# Changing a minibinder against a Streptomyces alanine acetyltransferase

Target, alanine acetyltransferase from Streptomyces: MPDEITLRPVTADDLDLFDREFNGPEGSGPYQWFGFGSSAGLRRQFAETGLLGADGGVLSVAEAGRTVGRVEWFAGTWGRPATSTCWTLAIGLAPAARGRGTGTRAQRLLAEYLFSHTRAERLQAWTDCANLAEQRALEKAGFVREGVLRSAQWRGGRWHDQVIFSMLRSEWPGGAQG

Starting binder: SDYTEEYPGENLEELIDLLEYALDIIDNPDKYGFNEENIEAVDFHREALKEAIKEAKARLAAEQ

Backbone model:
């Protein structure tokens, strides 16, 4: 019996969950631990905008009505910002929610959200070459592997290669009907 | 996130899919854009993957 996965606006309680789950090496995991950070800036932005803006946003991932993680998007560009903005995506799931297809479904829902509500032609994401679970989740969500970005991410005292994926608007099936 | 340590095993089909994906990458690195230098980041042993796949498939069959 598959649990329903939805994306929804971040709540104040969700911010507390994110602080507990994603501000440490165990919760962030080996591929997303970049050191401790403060949530003060994020909480100010939440109070001002709900973490939804023209240049990016955050939505909570809910499983059967309970927040289990978040998805994010940020403006990126391979050309001039005025003509060439695309969305760079990120996802973080609490450890207990990993390994059951939630990441694939959340990324699929985020793609639908962004293609429905923005004019972006391209969505993109990258993950560690060793992070096979995320690479597989992106492929299952319909993203296309584009290649390896060499020495692209400093983490744990050394540079790590990243695999970059993308989805173009023409590759998105226009909704849930696929 | 860290697949092997954090995968609960309660979804054997997802586990098998991921393990077979890892094995395919190790067997066919150029298909996935890997070379000798960056395939090293994929810290899996072929024989350990084969054993894990065999065990996971046996557990799945026993549950059905």

All structures and binding effects described here, however plausible, were computed rather than measured.

## 1. Glu6 to Asn

The binder's loop residue Glu6 formed a salt bridge with the target's Arg98. The change to Asn was expected to leave binding about as it was, and the parent sequence was kept.

Asn6 found no steady partner, but the pose shifted and the binder's Tyr7 settled against Arg98. That packing may have offset the lost charge pair.

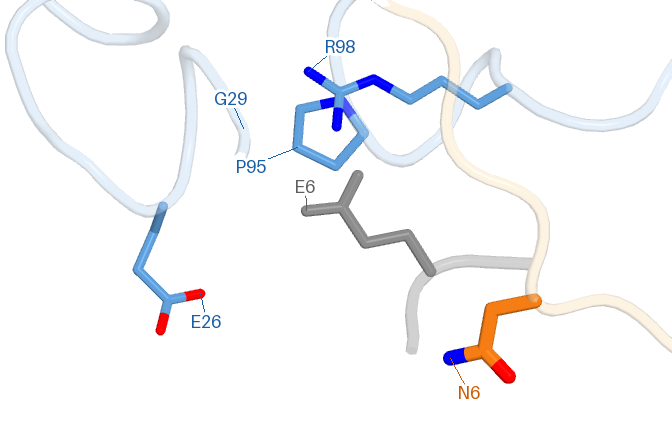
Glu6 to Asn near the target's Arg98, with the old side chain in gray, the new one in orange and target residues in blue. Here and below, any dashes link polar atoms that lie close in one sampled model; the description keeps to bonds found in a majority of the models.

## 2. Glu40 to Lys

Glu40, in the binder's second helix, had no lasting contact with the target. Once it became Lys, the binder was predicted to bind more tightly, and this mutant became the parent sequence.

Lys40 made no steady contact either. Elsewhere, the binder's Phe34 gained packing against the target's Val148 and Val163, and its Asn38 gained a hydrogen bond to the target's Asp161, while its Tyr32 lost a backbone hydrogen bond to the target's Arg145. The benefit seemed indirect, perhaps because reversing a charge on this acidic helix helped it settle near Asp161.

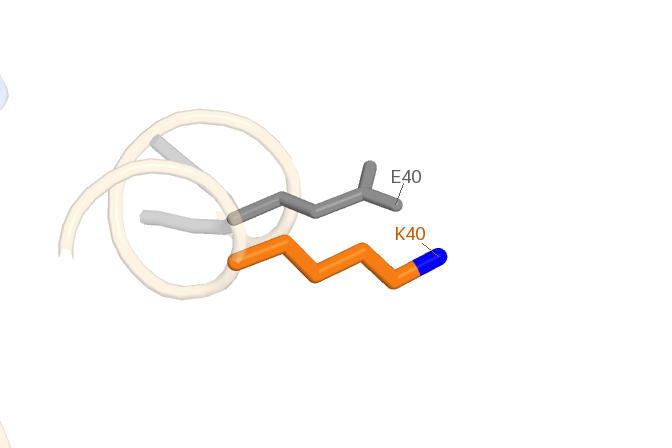
Glu40 to Lys, with no target residue close enough to be drawn.

## 3. Ala41 to Lys

Ala41, also in the binder's second helix, only grazed the target's Ala130. With Lys there, predicted affinity went down, and the change was dropped.

Lys41 did form a salt bridge with the target's Asp161, so the contacts did not explain the loss. Possibly, fitting a long, charged side chain here cost more than the bridge repaid.

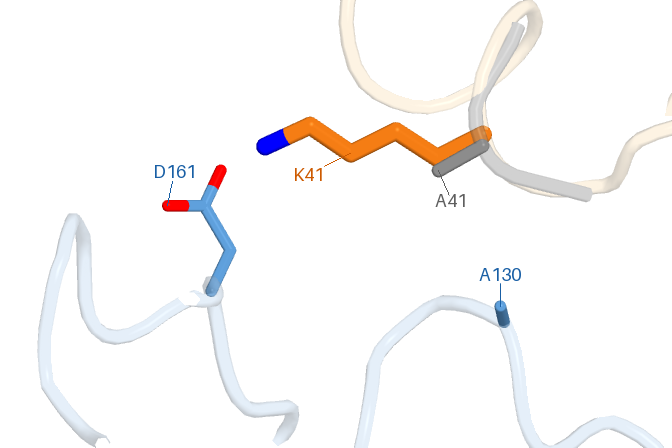
Ala41 to Lys beside the target's Ala130 and Asp161.

## 4. Glu5 to Val and Ile25 to Thr

The binder's loop residue Glu5 brushed the target's Ala133, while Ile25, in the first helix, packed against the target's Leu132. Together, these changes were expected to weaken binding, and neither was kept.

Val5 packed against the target's Arg98, but Thr25 hardly reached Leu132. The binder's Tyr21 lost its packing and hydrogen bond with the target's Glu139 and gained a hydrogen bond to Gln135, while its Asp17 gained packing on the target's Arg136. Poorer cover of Leu132 by the smaller, more polar Thr was a plausible cause, though neither change was tested alone.

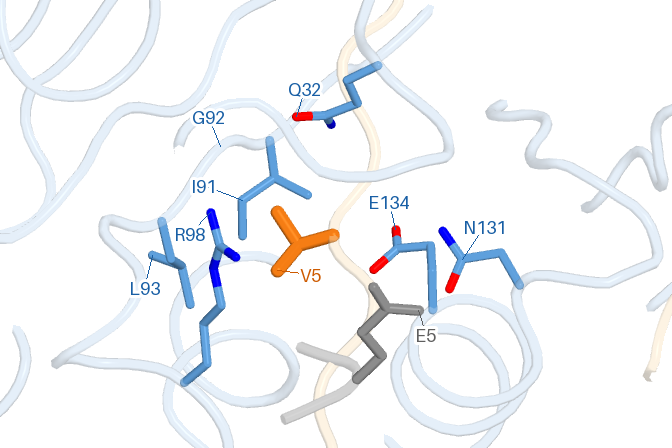
Glu5 to Val, with the old binder laid onto the new pose, among target residues including Arg98, Asn131 and Glu134.

## 5. Phe34 to Gln

Phe34, in the loop between the binder's helices, lay against the target's Cys129, Val148 and Val163. With Gln in its place, the modelled hold on the target was far looser, and the parent sequence stayed.

The mutant could not be placed with confidence, so its contacts were unknown. A polar amide was probably a poor match for this nonpolar patch, which offered little to replace its hydrogen bonds with water.

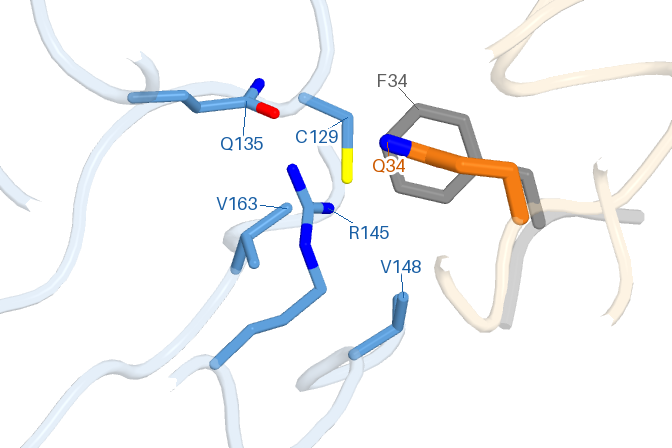
Phe34 to Gln, with target residues including Cys129, Val148 and Val163.

## 6. Tyr21 to Trp and Ile25 to Gly

Tyr21, in the binder's first helix, packed against the target's Gln135, Arg136 and Glu139 and hydrogen-bonded to Glu139 and Arg145. One turn along, Ile25 rested on the target's Leu132. Once both changes were made, the binder was predicted to bind much more loosely, and they were discarded.

No reliable pose emerged. Trp is bulkier than Tyr and lacks its hydroxyl, while Gly offers no side chain for packing and tends to destabilize helices. Either could have been responsible.

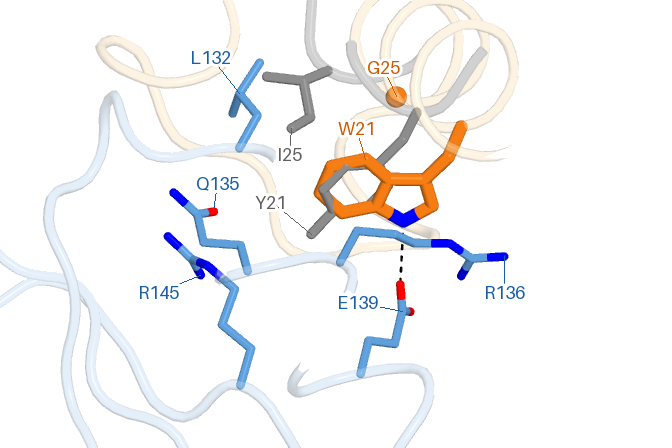
Tyr21 to Trp and Ile25 to Gly, facing the target's Leu132, Gln135, Arg136, Glu139 and Arg145.

## 7. Phe34 to Met

This mutant again replaced the binder's ring on the target's Cys129, Val148 and Val163. With Met at position 34, computed affinity held roughly steady, and the parent sequence retained Phe.

Met34 packed only against Cys129, and the binder's Tyr32 regained its backbone hydrogen bond to the target's Arg145. Met and Gln are similar in size, so their different outcomes suggested that nonpolar character mattered more here than an aromatic ring.

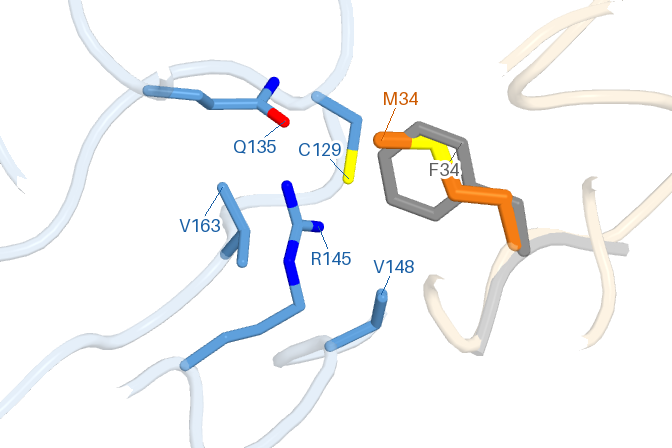
Phe34 to Met, with target residues including Cys129, Arg145, Val148 and Val163.

## 8. Asp17 to Glu and Tyr32 to Ser

Asp17, in the binder's first helix, formed salt bridges with the target's Arg136 and Lys140, and the loop residue Tyr32 lay against the target's Arg145. The pair of changes was expected to weaken binding greatly and was not carried forward.

The predicted arrangement was too uncertain to interpret. Glu kept the charge but moved it farther out, whereas Ser removed the ring from Arg145, and the two effects could not be separated.

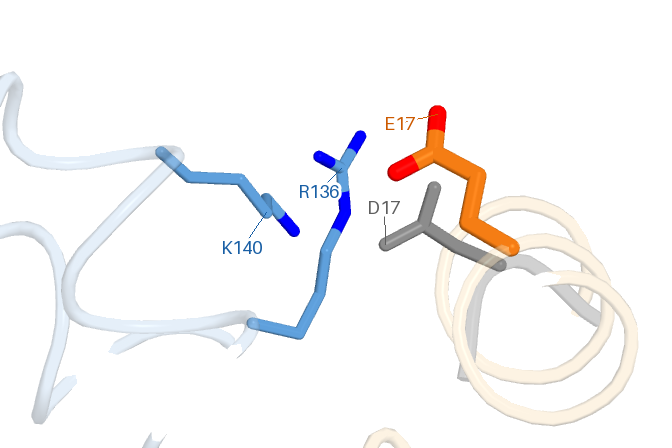
Asp17 to Glu beside the target's Arg136 and Lys140.

## 9. Glu10 to Tyr

Glu10, in the loop before the binder's first helix, made only glancing contact with the target's Arg100. With Tyr there, the modelled hold was tighter, and this mutant became the parent sequence.

The pose shifted, and Tyr10 packed against the target's Arg98 and Gly99. Gly99 also gained a backbone-to-backbone hydrogen bond with the binder's Asn11 and packing from its Glu14. Glycine leaves the backbone accessible, and a flat ring lying there probably helped draw the two loops together.

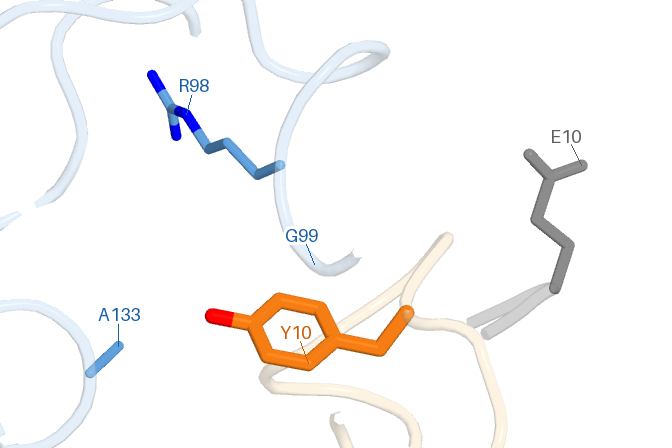
Glu10 to Tyr near the target's Arg98, Gly99 and Ala133, with the old binder laid onto the new pose.

## 10. Tyr32 to Glu

The binder's Tyr32 still packed against the target's Arg145. Once it became Glu, the binder was predicted to bind far more loosely, so Tyr stayed.

There was no trustworthy pose. An acid might seem a natural partner for arginine, but the target's Glu139 was also nearby and could have repelled it. Both this mutant and the one containing Ser32 lacked the ring, which hinted that its packing mattered.

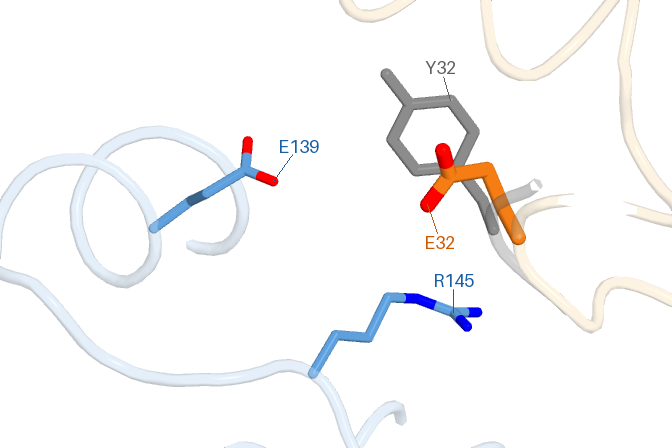
Tyr32 to Glu beside the target's Glu139 and Arg145.

## 11. Asp17 to Trp

The binder's Asp17 paired with the target's Arg136 and Lys140. With Trp in its place, predicted affinity fell sharply, and the change was set aside.

The binder's placement became uncertain. Trp removed the negative charge and put a large ring where a short side chain had fitted. Since the mutant containing Glu17 also fared badly, albeit with another change, length may have mattered as well as charge.

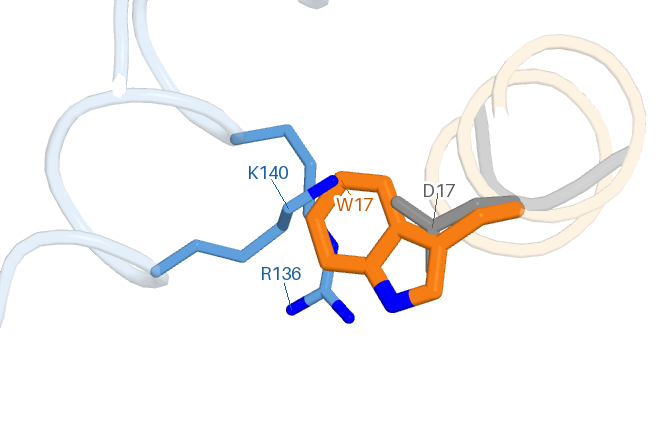
Asp17 to Trp near the target's Arg136 and Lys140, with the mutant laid onto the parent sequence's pose.

## 12. Asn38 to Thr

Asn38, in the binder's second helix, hydrogen-bonded to the target's Asp161. The change to Thr was expected to weaken binding severely and was not kept.

No dependable complex was modelled. Thr can donate a hydrogen bond, but it is shorter than Asn and branches near the backbone, so its hydroxyl may have been unable to reach Asp161.

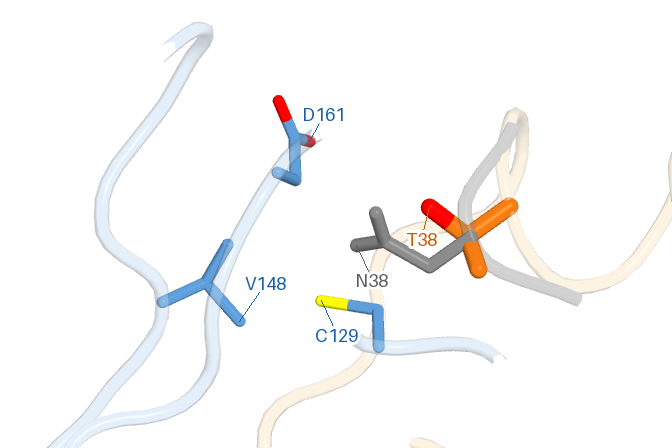
Asn38 to Thr near the target's Cys129, Val148 and Asp161, with the mutant laid onto the parent sequence's pose.

## 13. Glu14 to Asp and Leu18 to Phe

In the binder's first helix, Glu14 packed against the target's Gly99 and Arg100 and formed a salt bridge with Lys140, while Leu18 covered the target's Leu132 and Ala133. With both changes, the computed hold was looser, and the parent sequence stood.

Asp14 kept the salt bridge but lost the packing, and Phe18 touched the same residues as Leu had. The pose shifted: the binder's Tyr10 gave up Arg98 and gained Arg100, its Thr4 met Arg98, and its Asn11 lost the backbone bond to Gly99. Either the shorter acid or the larger ring could have unsettled the fit against this target loop.

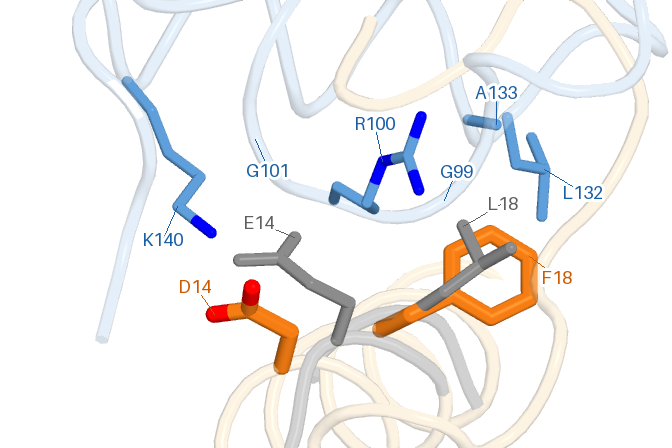
Glu14 to Asp and Leu18 to Phe, with target residues including Gly99, Arg100, Leu132, Ala133 and Lys140.

## 14. Leu18 to Ile and Tyr21 to Met

The binder's Leu18 rested on the target's Leu132 and Ala133. Its Tyr21 packed against the target's Leu132, Gln135, Arg136 and Glu139, with hydrogen bonds to Glu139 and Arg145. Once these became Ile and Met, the binder was predicted to bind much more loosely, and both changes were dropped.

The pose was unreliable. Like Trp earlier, Met lacked the tyrosine hydroxyl, a plausible common cause, although Ile's different branching could also have spoiled the packing.

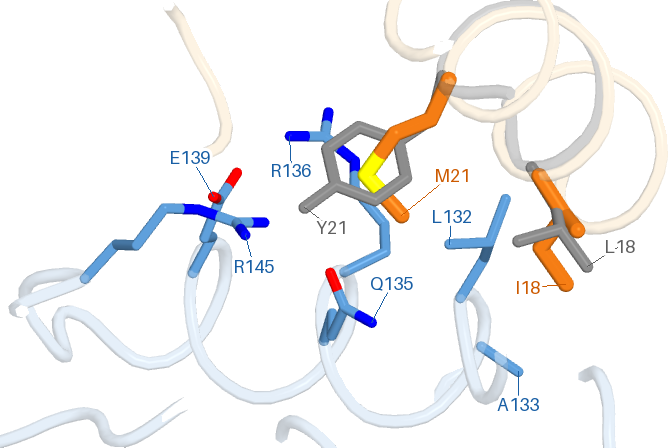
Leu18 to Ile and Tyr21 to Met near target residues including Leu132, Ala133, Glu139 and Arg145, with the mutant laid onto the parent sequence's pose.

## 15. Asn38 to Phe

This mutant again replaced the binder's hydrogen-bond partner for the target's Asp161. With Phe at position 38, computed affinity dropped steeply, so Asn remained.

Its contacts could not be read with confidence. Phe cannot supply that hydrogen bond and may have crowded the site. Together with the Thr result, this suggested a need for a donor of suitable reach and shape.

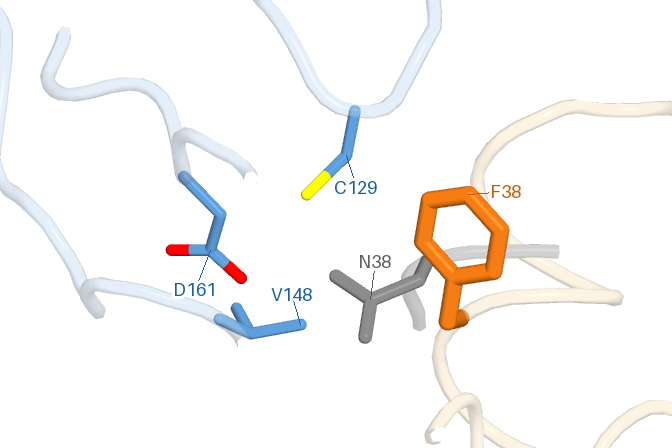
Asn38 to Phe beside the target's Cys129, Val148 and Asp161.

## 16. Asn11 to Glu and Glu37 to Arg

The binder's loop residue Asn11 shared a backbone hydrogen bond with the target's Gly99, while Glu37, in the second helix, had no steady partner. These changes were expected to improve binding, and both entered the parent sequence.

Glu11 kept the backbone bond and added packing against the target's Arg100, and Arg37 formed a salt bridge with the target's Asp161. Each new charge complemented the nearby target surface, so either or both may have helped.

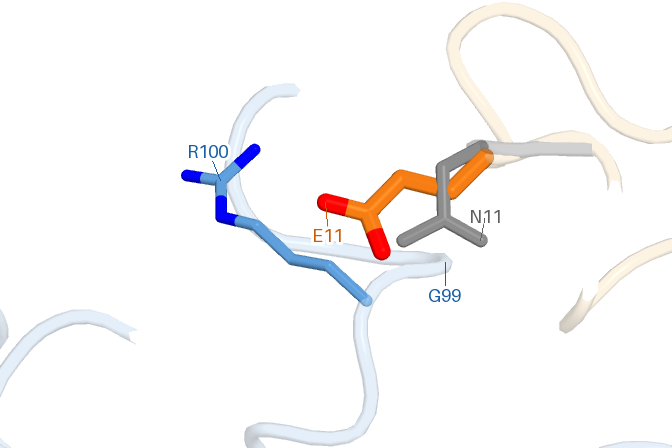
Asn11 to Glu beside the target's Gly99 and Arg100.

## 17. Thr4 to Ile

Thr4, in the binder's opening loop, had no lasting target contact. With Ile there, the modelled hold was neither clearly tighter nor looser, and Thr was retained.

Ile4 also stayed clear of the target, so its added nonpolar surface presumably had nothing to cover.

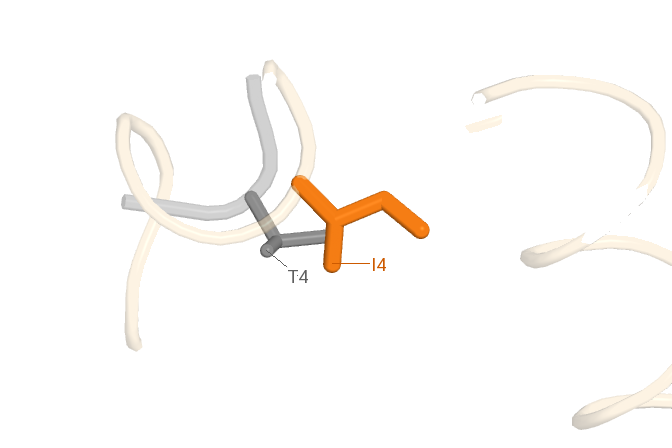
Thr4 to Ile, with no target residue near enough to be shown.

## 18. Asn35 to Ser

Asn35, in the loop between the binder's helices, made no steady contact with the target. Once it became Ser, the binder was predicted to bind about as before, and the parent sequence was unchanged.

Ser35 found no partner either, as seemed reasonable for a swap of small polar residues outside the interface.

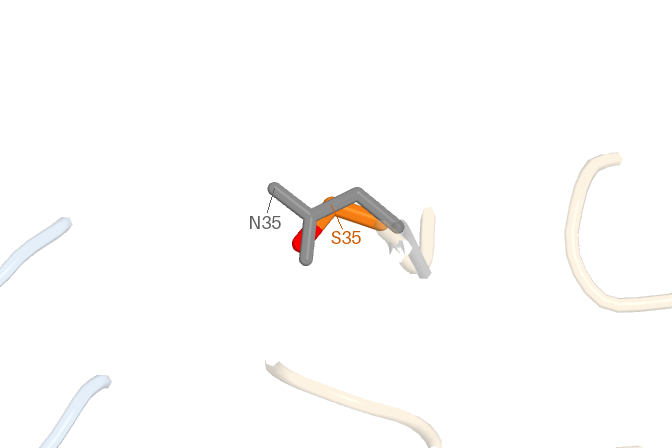
Asn35 to Ser, with no target residue close enough to appear.

## The final design and what the target favored

The best design was mutant 16, which carried Glu10 to Tyr, Asn11 to Glu, Glu37 to Arg and Glu40 to Lys. It was predicted to bind far better than the starting binder, with a confidently modelled interface.

Final binder: SDYTEEYPGYELEELIDLLEYALDIIDNPDKYGFNERNIKAVDFHREALKEAIKEAKARLAAEQ

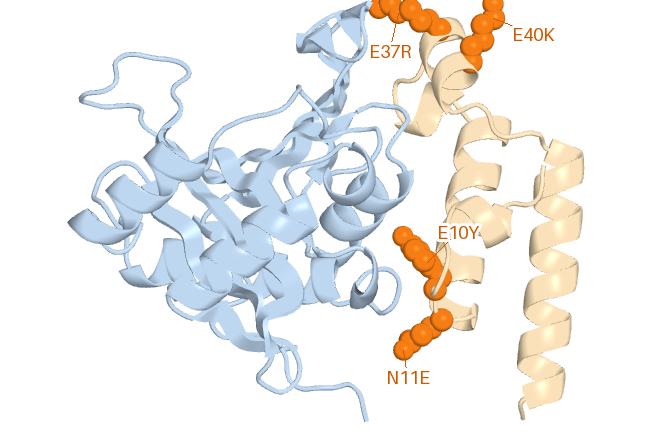
The whole final complex, with the target in pale blue, the binder in pale orange and the side chains that differ from the start as orange spheres.

The predictions favored nonpolar cover for the target's Leu132, supplied by the binder's Leu18, Ile25, Val42 and Phe44. They also favored a nonpolar residue at binder position 34, Phe or Met, on the target patch around Cys129. The binder's Tyr21 offered packing and hydrogen bonds around the target's Glu139 and Arg145, and its Tyr32 laid a ring against Arg145, although Tyr21 was only ever changed alongside another residue.

Around this core, the favored design set acidic Glu14 and Asp17 against the target's Lys140, with Asp17 also reaching Arg136. The binder's Tyr10 ring and Glu11 fitted the target loop from Arg98 to Arg100. The target's Asp161 took a hydrogen bond from the binder's Asn38 and a salt bridge from Arg37, while Lys40 seemed to help indirectly.

The predictions argued against polar Gln at binder position 34, an acid in place of the ring at 32, bulky Trp at 17, and Thr or Phe at 38. They also disfavored Lys at 41 despite its salt bridge, so a complementary charge appeared useful only where the side chain also suited its position.